Designing a minibinder for an Alteromonas HTH cro/C1-type domain-containing protein

The target is an HTH cro/C1-type domain-containing protein from Alteromonas.

Target sequence: MERGNKALAELIKQRRTSFDLSQEEVAESAGMSLRSYQYLEAGNTKITMDKEVRLMRVMRKVYIKKTGFILDEEKDNESIATAIKDLFLRLLKS

Starting binder sequence: MKLKIPKTKEEFIELIYDLKELFDKFEDNPDPDEELFEAYDNLAEVTDKADFTGEFGKEFRILFLYFELYVFKKRKEKLKKKSQ

Computed backbone of the complex, before any changes:
């Protein structure tokens, strides 16, 4: 059964842009040609549930790598935990 | 732990509380067991499917990225202990 490809494609685009990722970066990491990814993001191809989950995971992985989490991966666990606590506080305070 | 994909702000906030409870368990346990890691994996699957929008969604995605990195480092530490 076909899913609502255009609505799903827009959500994928919103996540990519909110992470400040290029289409090329996502396509490369997902093992897709740029052209194929562009067709997917334009709503011109079927997006299976498995593809959707894989793309969301890939974007998170690329964002970690790109934002200097490679440098942040050298941070100790306490520095990371402090960041997590601050984010929980921000999100739960309204 | 809930396997429900959040669709409302209230459901997202509930997921955030579930994540905080899990994070607190990781902080209280310097050598987490496989049950704790499995609990994270289950919540991560739900979080991966969640539809986030707006500034709230941006901050939640950043929170989850840091949490994922934290759990990843805990897994690496456990593997090092196993090889000792």
């Amino acid at each position: 059964m076909e899913r609502g490809n255009k609505a799903l494609a827009e959500l994928i685009k919103q996540r990519r842009t909110s992470f400040d990722l290029s289409q090329e970066e996502v396509a490369e990491s997902a093992g897709m040609s740029l052209r194929s990814y562009q067709y997917l993001e334009a709503g011109n191809t079927k997006i299976t549930m498995d593809k959707e989950v894989r793309l969301m995971r890939v974007m998170r992985k690329v964002y970690i790598k790109k934002t200097g989490f490679i440098l942040d991966e050298e941070k100790d666990n306490e520095s990371i935990a402090t960041a997590i606590k601050d984010l929980f506080l921000r999100l739960l305070k309204s | 732990m809930k396997l429900k994909i959040p669709k409302t702000k209230e459901e997202f906030i509930e997921l955030i509380y579930d994540l905080k409870e899990l994070f607190d368990k990781f902080e209280d346990n310097p050598d987490p067991d496989e049950e704790l890691f499995e609990a994270y994996d289950n919540l991560a699957e739900v979080t991966d499917k969640a539809d986030f929008t707006g500034e709230f969604g941006k901050e939640f995605r950043i929170l989850f990225l840091y949490f994922e990195l934290y759990v990843f480092k805990k897994r690496k530490e456990k593997l090092k202990k196993k090889s000792q």

All structures and binding outcomes here are computed, not measured.

1. The first variant is K20->V + L69->M + K73->R. The starting binder has no reliably modelled position on the target, so the old residues have no contacts to assign. The variant's predicted grip is looser than before. It cannot be placed reliably either, which leaves the loss unexplained, and the start remains the working design.

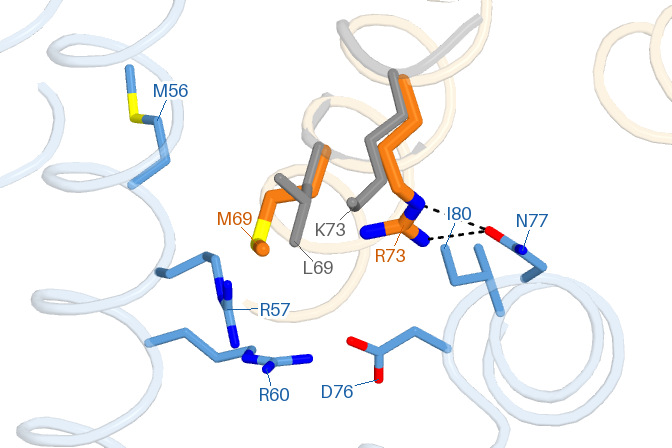
K73->R and L69->M overlaid near target R57, R60 and N77, with old side chains gray, new ones orange and target residues blue. These views use one predicted model apiece and draw its polar contacts as dashes; the text counts only contacts that most of the models share.

2. E27->L + K49->E + F64->Y changes one residue in each binder helix, again without dependable starting contacts. The model suggests lower affinity than before. Placement stays uncertain and offers no explanation, and the substitutions are dropped.

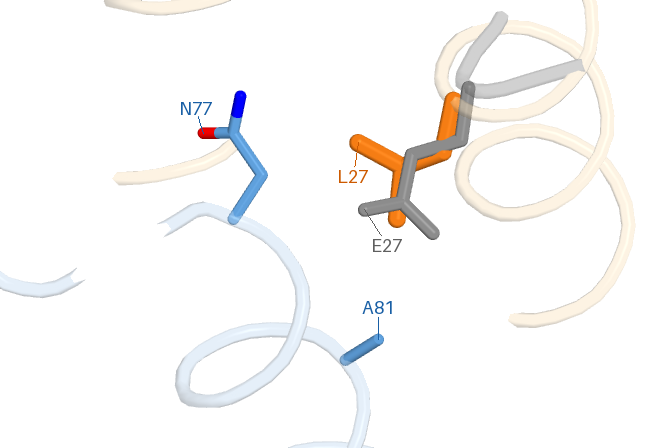
E27->L overlaid near target N77 and A81.

3. F52->H + Y66->L + L69->E alters helices 2 and 3 of the still unplaced binder. Carrying these, it is expected to attach more firmly, and this becomes the working design. A credible complex emerges: binder L66 rests against target I64, L71, A83 and I84, while binder E69 forms a salt bridge with target R57 and touches R60. Binder H52 has no consistent partner. Leucine in a hydrophobic patch and glutamate beside arginines both plausibly help.

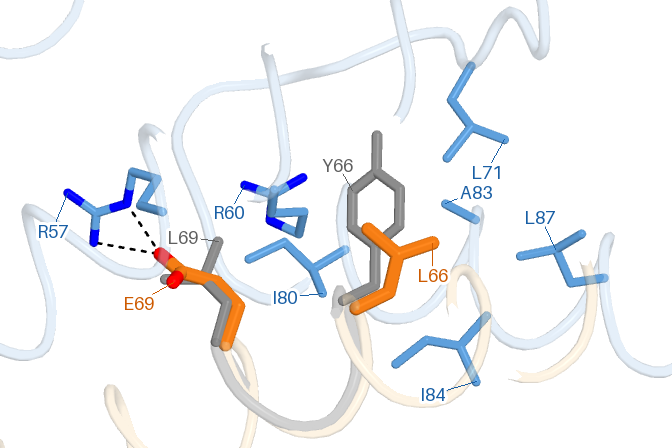
Y66->L and L69->E overlaid near target R57, R60, L71 and I84.

4. In I16->L + K73->R, the old isoleucine touches target F88, L91 and L92. The lysine lies against target N77 and I80, close to the like-charged R57, and hydrogen bonds to the K75 backbone. According to the structural model, binding increases greatly, and both are kept. Binder L16 has the same partners, while R73 adds a hydrogen bond to the backbone of target D72. Arginine's extra donors may secure that loop, though a better leucine fit could also contribute.

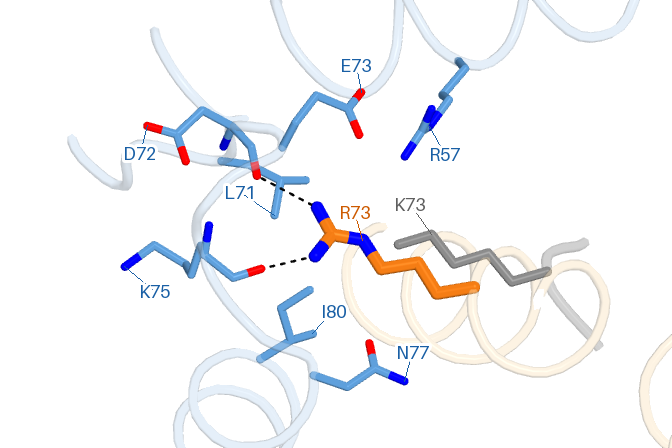
K73->R with target R57, D72, K75 and N77.

5. L65->D + L66->W replaces two leucines, the first touching target F19, R60, Y63 and I64, the second target I64, F69, A83 and I84. The modelled interaction loses much of its strength against the working design, and the binder no longer settles reliably. Burying a charge and crowding a leucine site with tryptophan are both likely penalties.

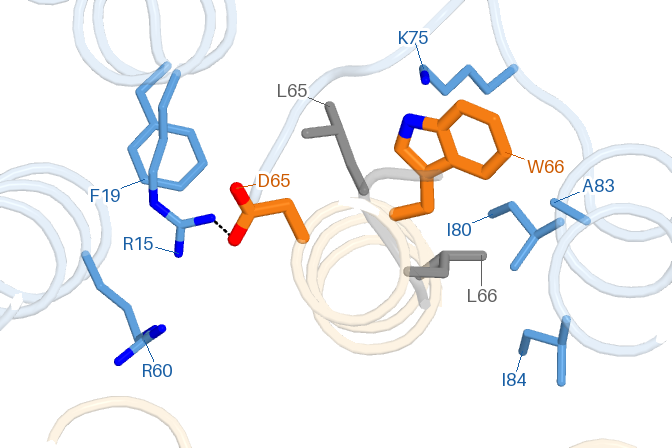
L65->D and L66->W with target F19, R60, A83 and I84.

6. R61->K + E68->D preserves both charges. Binder R61 touches target F19 and Y63 and hydrogen bonds to the S18 backbone, while binder E68 forms salt bridges with target R15 and R60. The pair sharply weakens predicted binding and is dropped. The lysine lacks the backbone bond, and the aspartate bridges only to target R60, probably because it is too short to reach both arginines.

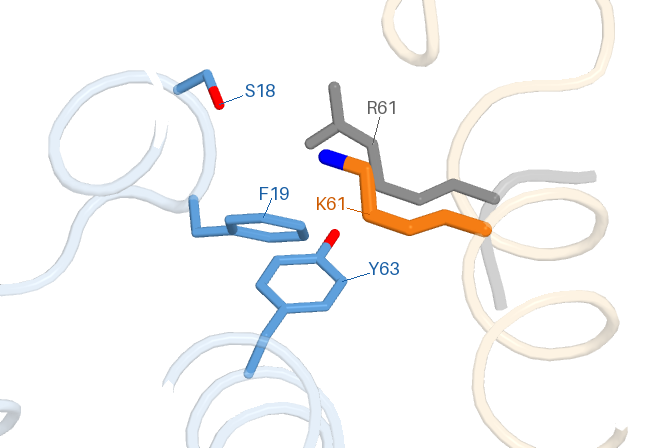
R61->K with target S18, F19 and Y63.

7. Next is L16->Y + Y70->Q. The leucine sits against target F88, L91 and L92, and the old tyrosine covers target N77, I80, A81 and I84. The computed grip is far looser, with no trustworthy arrangement to inspect. Both sites are largely nonpolar, so a bulkier residue at binder position 16 and a polar amide at 70 may each fit poorly.

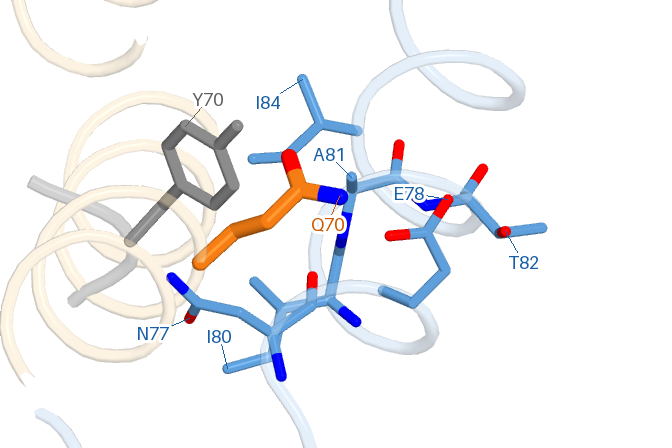
Y70->Q laid onto the earlier pose, near target N77, I80, A81 and I84.

8. In Y17->K + D51->I + R61->K, the tyrosine touches target L92, the aspartate has no regular partner, and the arginine meets target S18, F19 and Y63. The model suggests higher affinity, and all three are carried forward. Binder K17 only grazes target L92, but binder I51 reaches target F19. Binder K61 retains the arginine's contacts and adds a salt bridge to target D20, and binder H52 gains a hydrogen bond to target S18. Fuller coverage around target F19 probably helps. Since lysine is tolerated here, E68->D looks the likelier cause of the loss in variant 6.

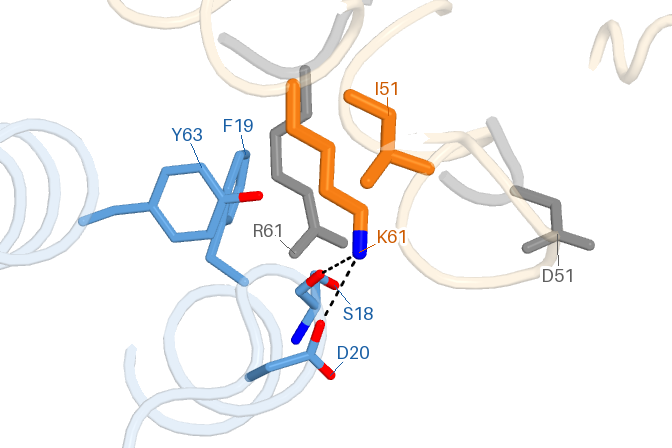
R61->K and D51->I with target S18, F19, D20 and Y63.

9. F60->L + K61->N changes a phenylalanine lying on target L91 and the lysine that engages target S18, F19, D20 and Y63. The binder is expected to attach much less firmly. The leucine scarcely reaches target L91, and the asparagine keeps the aromatic neighbours but loses the salt bridge and backbone bond. Both replacements may be too short, and asparagine also lacks the charge.

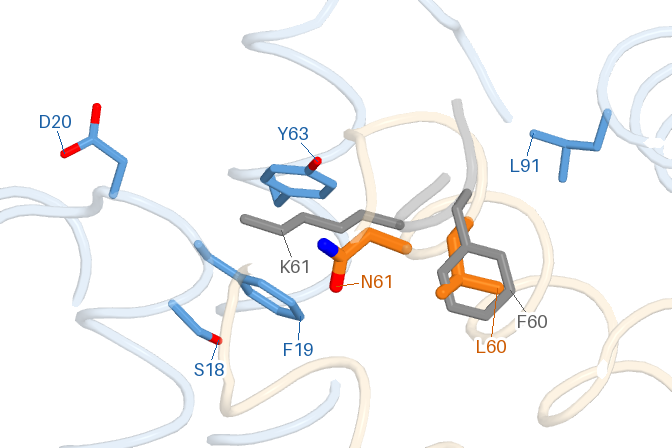
K61->N and F60->L with target S18, D20, Y63 and L91.

10. E68->Q + R73->E replaces the glutamate bridging target R15 and R60 and the arginine bonded to the backbone of target D72 and K75. According to the model, binding decreases greatly. Binder E73 turns the like-charge encounter with target R57 into a salt bridge, but the loop hydrogen bonds vanish, and binder Q68 merely touches target R15. One new charge pair apparently cannot repay those losses.

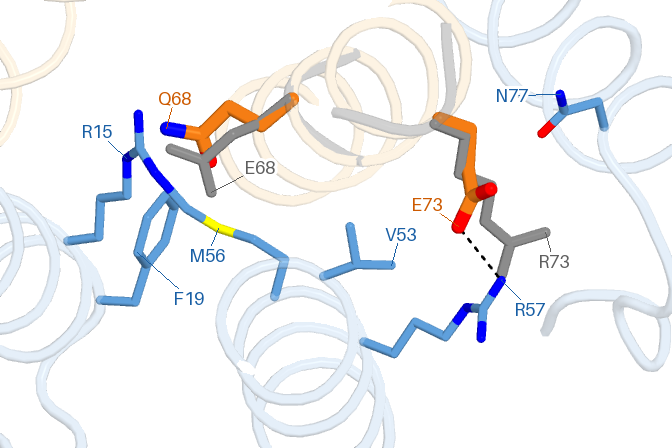
R73->E and E68->Q overlaid near target R15, R57 and N77.

11. E68->Y + Y70->N changes that same bridging glutamate and the tyrosine over target N77, I80, A81 and I84. The predicted interaction falls far below that of the working design. Binder Y68 touches target R15 and M56 and hydrogen bonds to E52, while binder N70 retains only target I84. The missing salt bridges and a polar group on a nonpolar surface are plausible causes.

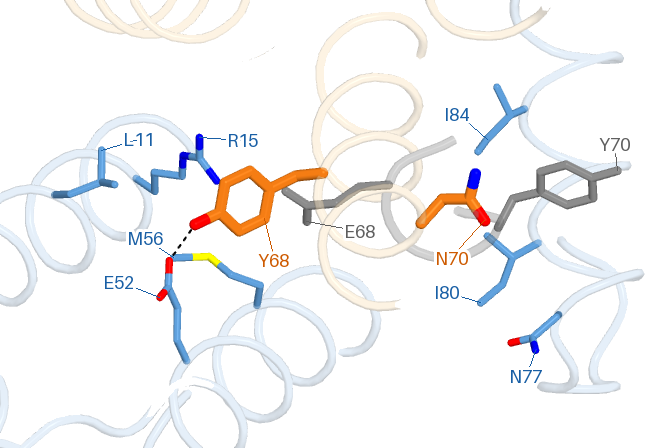
E68->Y and Y70->N with target R15, E52, M56 and I84.

12. In F23->A + Y70->W, the phenylalanine contacts target A81, I84, K85 and F88, sharing A81 and I84 with the tyrosine. The pair greatly weakens computed binding, and the binder's placement becomes uncertain. Alanine probably leaves a hollow, while tryptophan may be too large for the adjoining space.

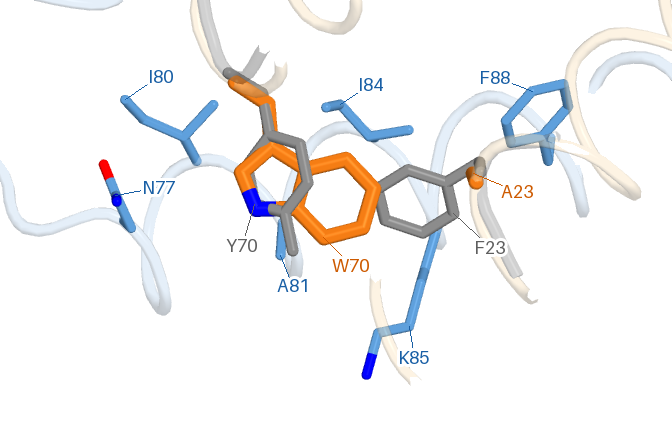
Y70->W and F23->A laid onto the earlier pose, near target A81, I84 and F88.

13. E59->Q + E68->Q neutralizes two glutamates. The first touches target L87 and pairs with R90, and the second pairs with target R15 and R60. The predicted grip is looser than before. Binder Q59 lies against target L87 and L91, and binder Q68 against target R60, but their salt bridges are gone, as is the one from binder K61 to target D20. Glutamine is close to glutamate in size, which suggests that charge is what matters.

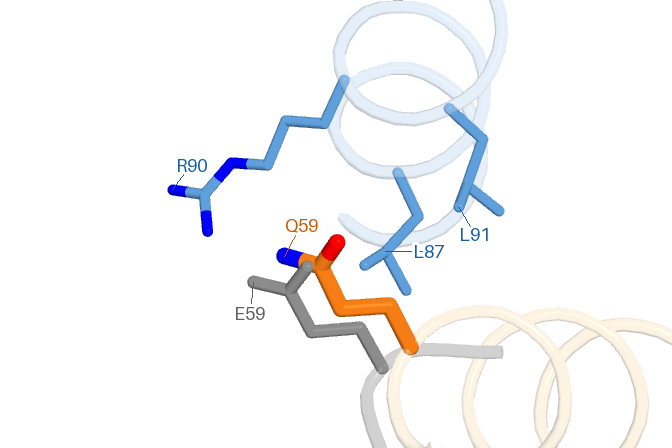
E59->Q with target L87, R90 and L91.

14. L19->M + Y70->V replaces a leucine touching target F88 and the tyrosine spanning target N77, I80, A81 and I84. The model suggests higher affinity, making this the working design. Binder M19 still meets target F88, V70 only brushes target I80 and I84, and binder R73 trades its packing against target N77 and I80 for a hydrogen bond to N77. The contacts do not readily explain the gain, though a small nonpolar residue at 70 might let the helices settle better.

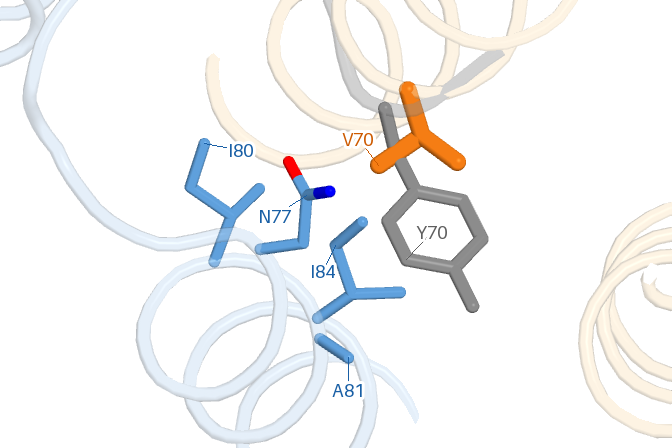
Y70->V with target N77, I80, A81 and I84.

15. In E59->D + K61->L, the glutamate touches target L87 and L91 and pairs with R90, while the lysine bonds to target S18 and D20 beside F19 and Y63. The binder is predicted to attach far less firmly. The aspartate keeps its salt bridge but loses target L91. The leucine contacts target F19, R60, Y63 and I64 but makes neither polar bond. Extra hydrophobic contact seems a poor exchange for long, charged side chains here.

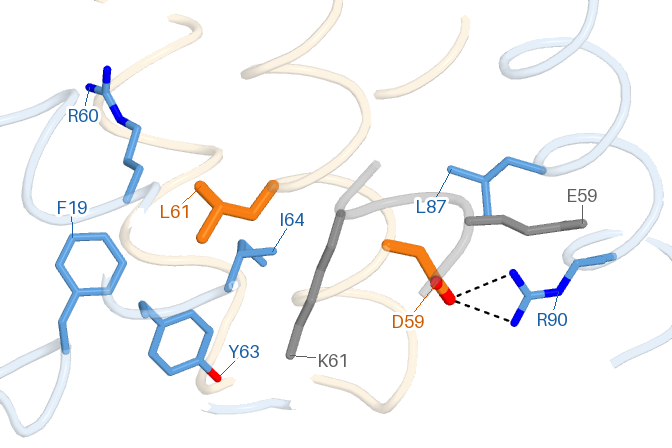
K61->L and E59->D overlaid near target F19, Y63, L87 and R90.

16. K20->N + R73->S changes a lysine resting on target F88 and the arginine hydrogen bonded to target D72, K75 and N77. Modelled binding decreases steeply. Binder N20 still touches target F88, whereas binder S73 hardly reaches target N77 and loses the hydrogen bonds. Letting go of the target loop is the more visible explanation, although the substitutions are not tested separately.

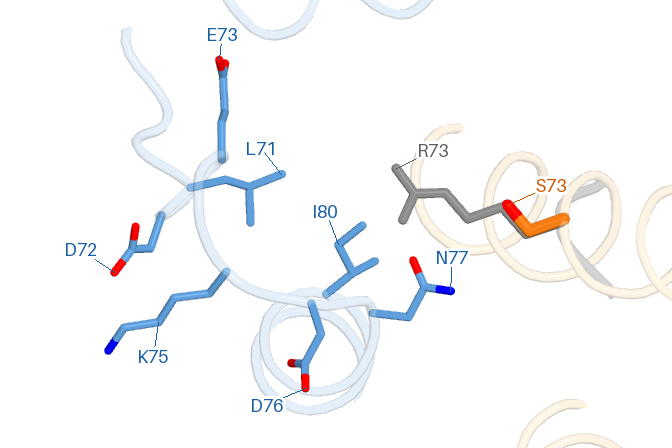
R73->S with target D72, K75 and N77.

17. In H52->T + L63->Y + E68->Q, the histidine touches target Q14 and bonds to S18, the leucine sits among target I84, L87, F88 and L91, and the glutamate bridges target R15 and R60. The computed interaction loses a great deal of strength. The threonine just skims target S18, and the glutamine has a hydrogen bond to target R60 in place of the salt bridges. The tyrosine keeps the leucine's partners, but its bulk may displace helix 1, since binder M19 and F23 both lose target F88.

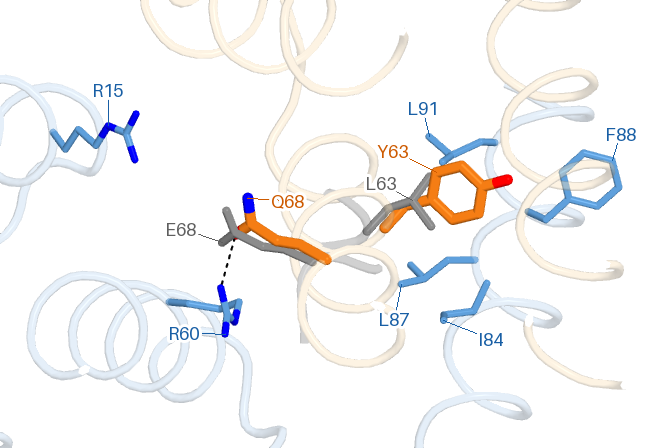
L63->Y and E68->Q with target R15, R60, I84 and F88.

18. E59->F + L66->Y + R73->F puts aromatics in place of the glutamate paired with target R90, the leucine among target I64, F69, L71, I80 and I84, and the arginine holding target D72, K75 and N77. This greatly weakens predicted binding and leaves no dependable complex. Crowding at binder position 66 and lost polar bonds at the other two sites are reasonable guesses.

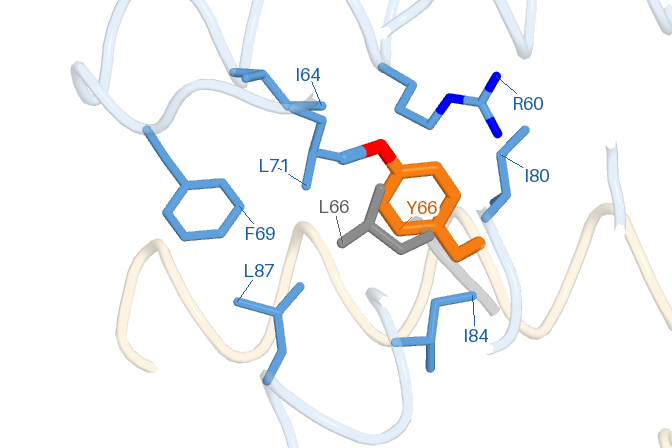
L66->Y with target I64, F69, L71, I80 and I84.

19. In E59->D + L65->S + E69->Q, binder E59 meets target L87, R90 and L91, binder L65 touches target F19, R60, Y63 and I64, and binder E69 bridges target R57 and R60. The modelled grip is far looser. The aspartate preserves its contacts, but the serine keeps only target I64, and the glutamine loses both salt bridges and grazes target E73 and I80. The damage therefore probably comes from binder positions 65 and 69.

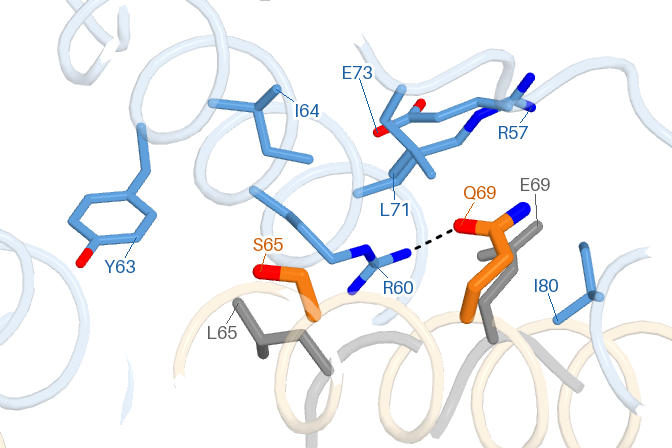
L65->S and E69->Q with target R57, R60, Y63 and I64.

The best design overall is variant 14, which has a confidently modelled interface and is predicted to bind far better than the start. It carries I16->L + Y17->K + L19->M + D51->I + F52->H + R61->K + Y66->L + L69->E + Y70->V + K73->R.

Final binder sequence: MKLKIPKTKEEFIELLKDMKELFDKFEDNPDPDEELFEAYDNLAEVTDKAIHTGEFGKEFKILFLLFEEVVFRKRKEKLKKKSQ

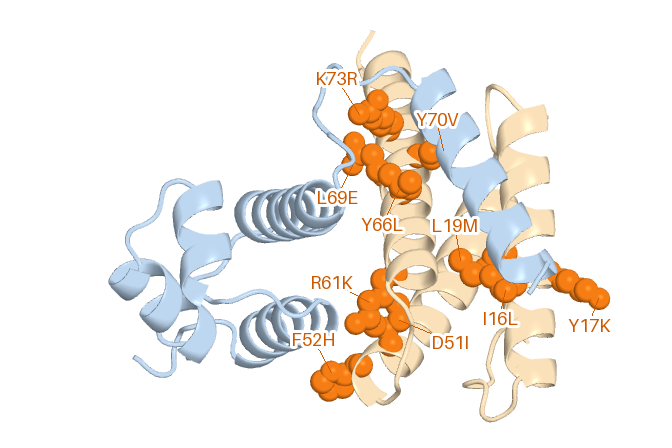
The whole final complex, with the target pale blue, the binder pale orange and side chains that differ from the start as orange spheres.

The predictions favor a hydrophobic core on binder helix 3 with long, charged side chains around it, although every variant combines substitutions, so individual preferences are inferred. Binder L63, L65 and L66 supply medium-sized nonpolar groups for the target surface formed by F19, I64, I84, L87 and F88. Binder L16, M19 and F23 surround target F88, binder F60 covers target L91, and binder I51 adds cover on target F19. At binder position 70, a small valine is enough.

Around that core, the predictions favor glutamate at binder positions 59, 68 and 69, facing target R90, R15 with R60, and R57 with R60, respectively. They also favor lysine at 61 for target D20 and the S18 backbone, histidine at 52 for target S18, and arginine at 73 for the target backbone at D72 and K75, despite the nearby target R57. They argue against shortening or neutralizing those charged binder residues, putting polar groups such as aspartate, serine or amides at 65 or 70, shrinking F23, and forcing large aromatics into 63 or 66.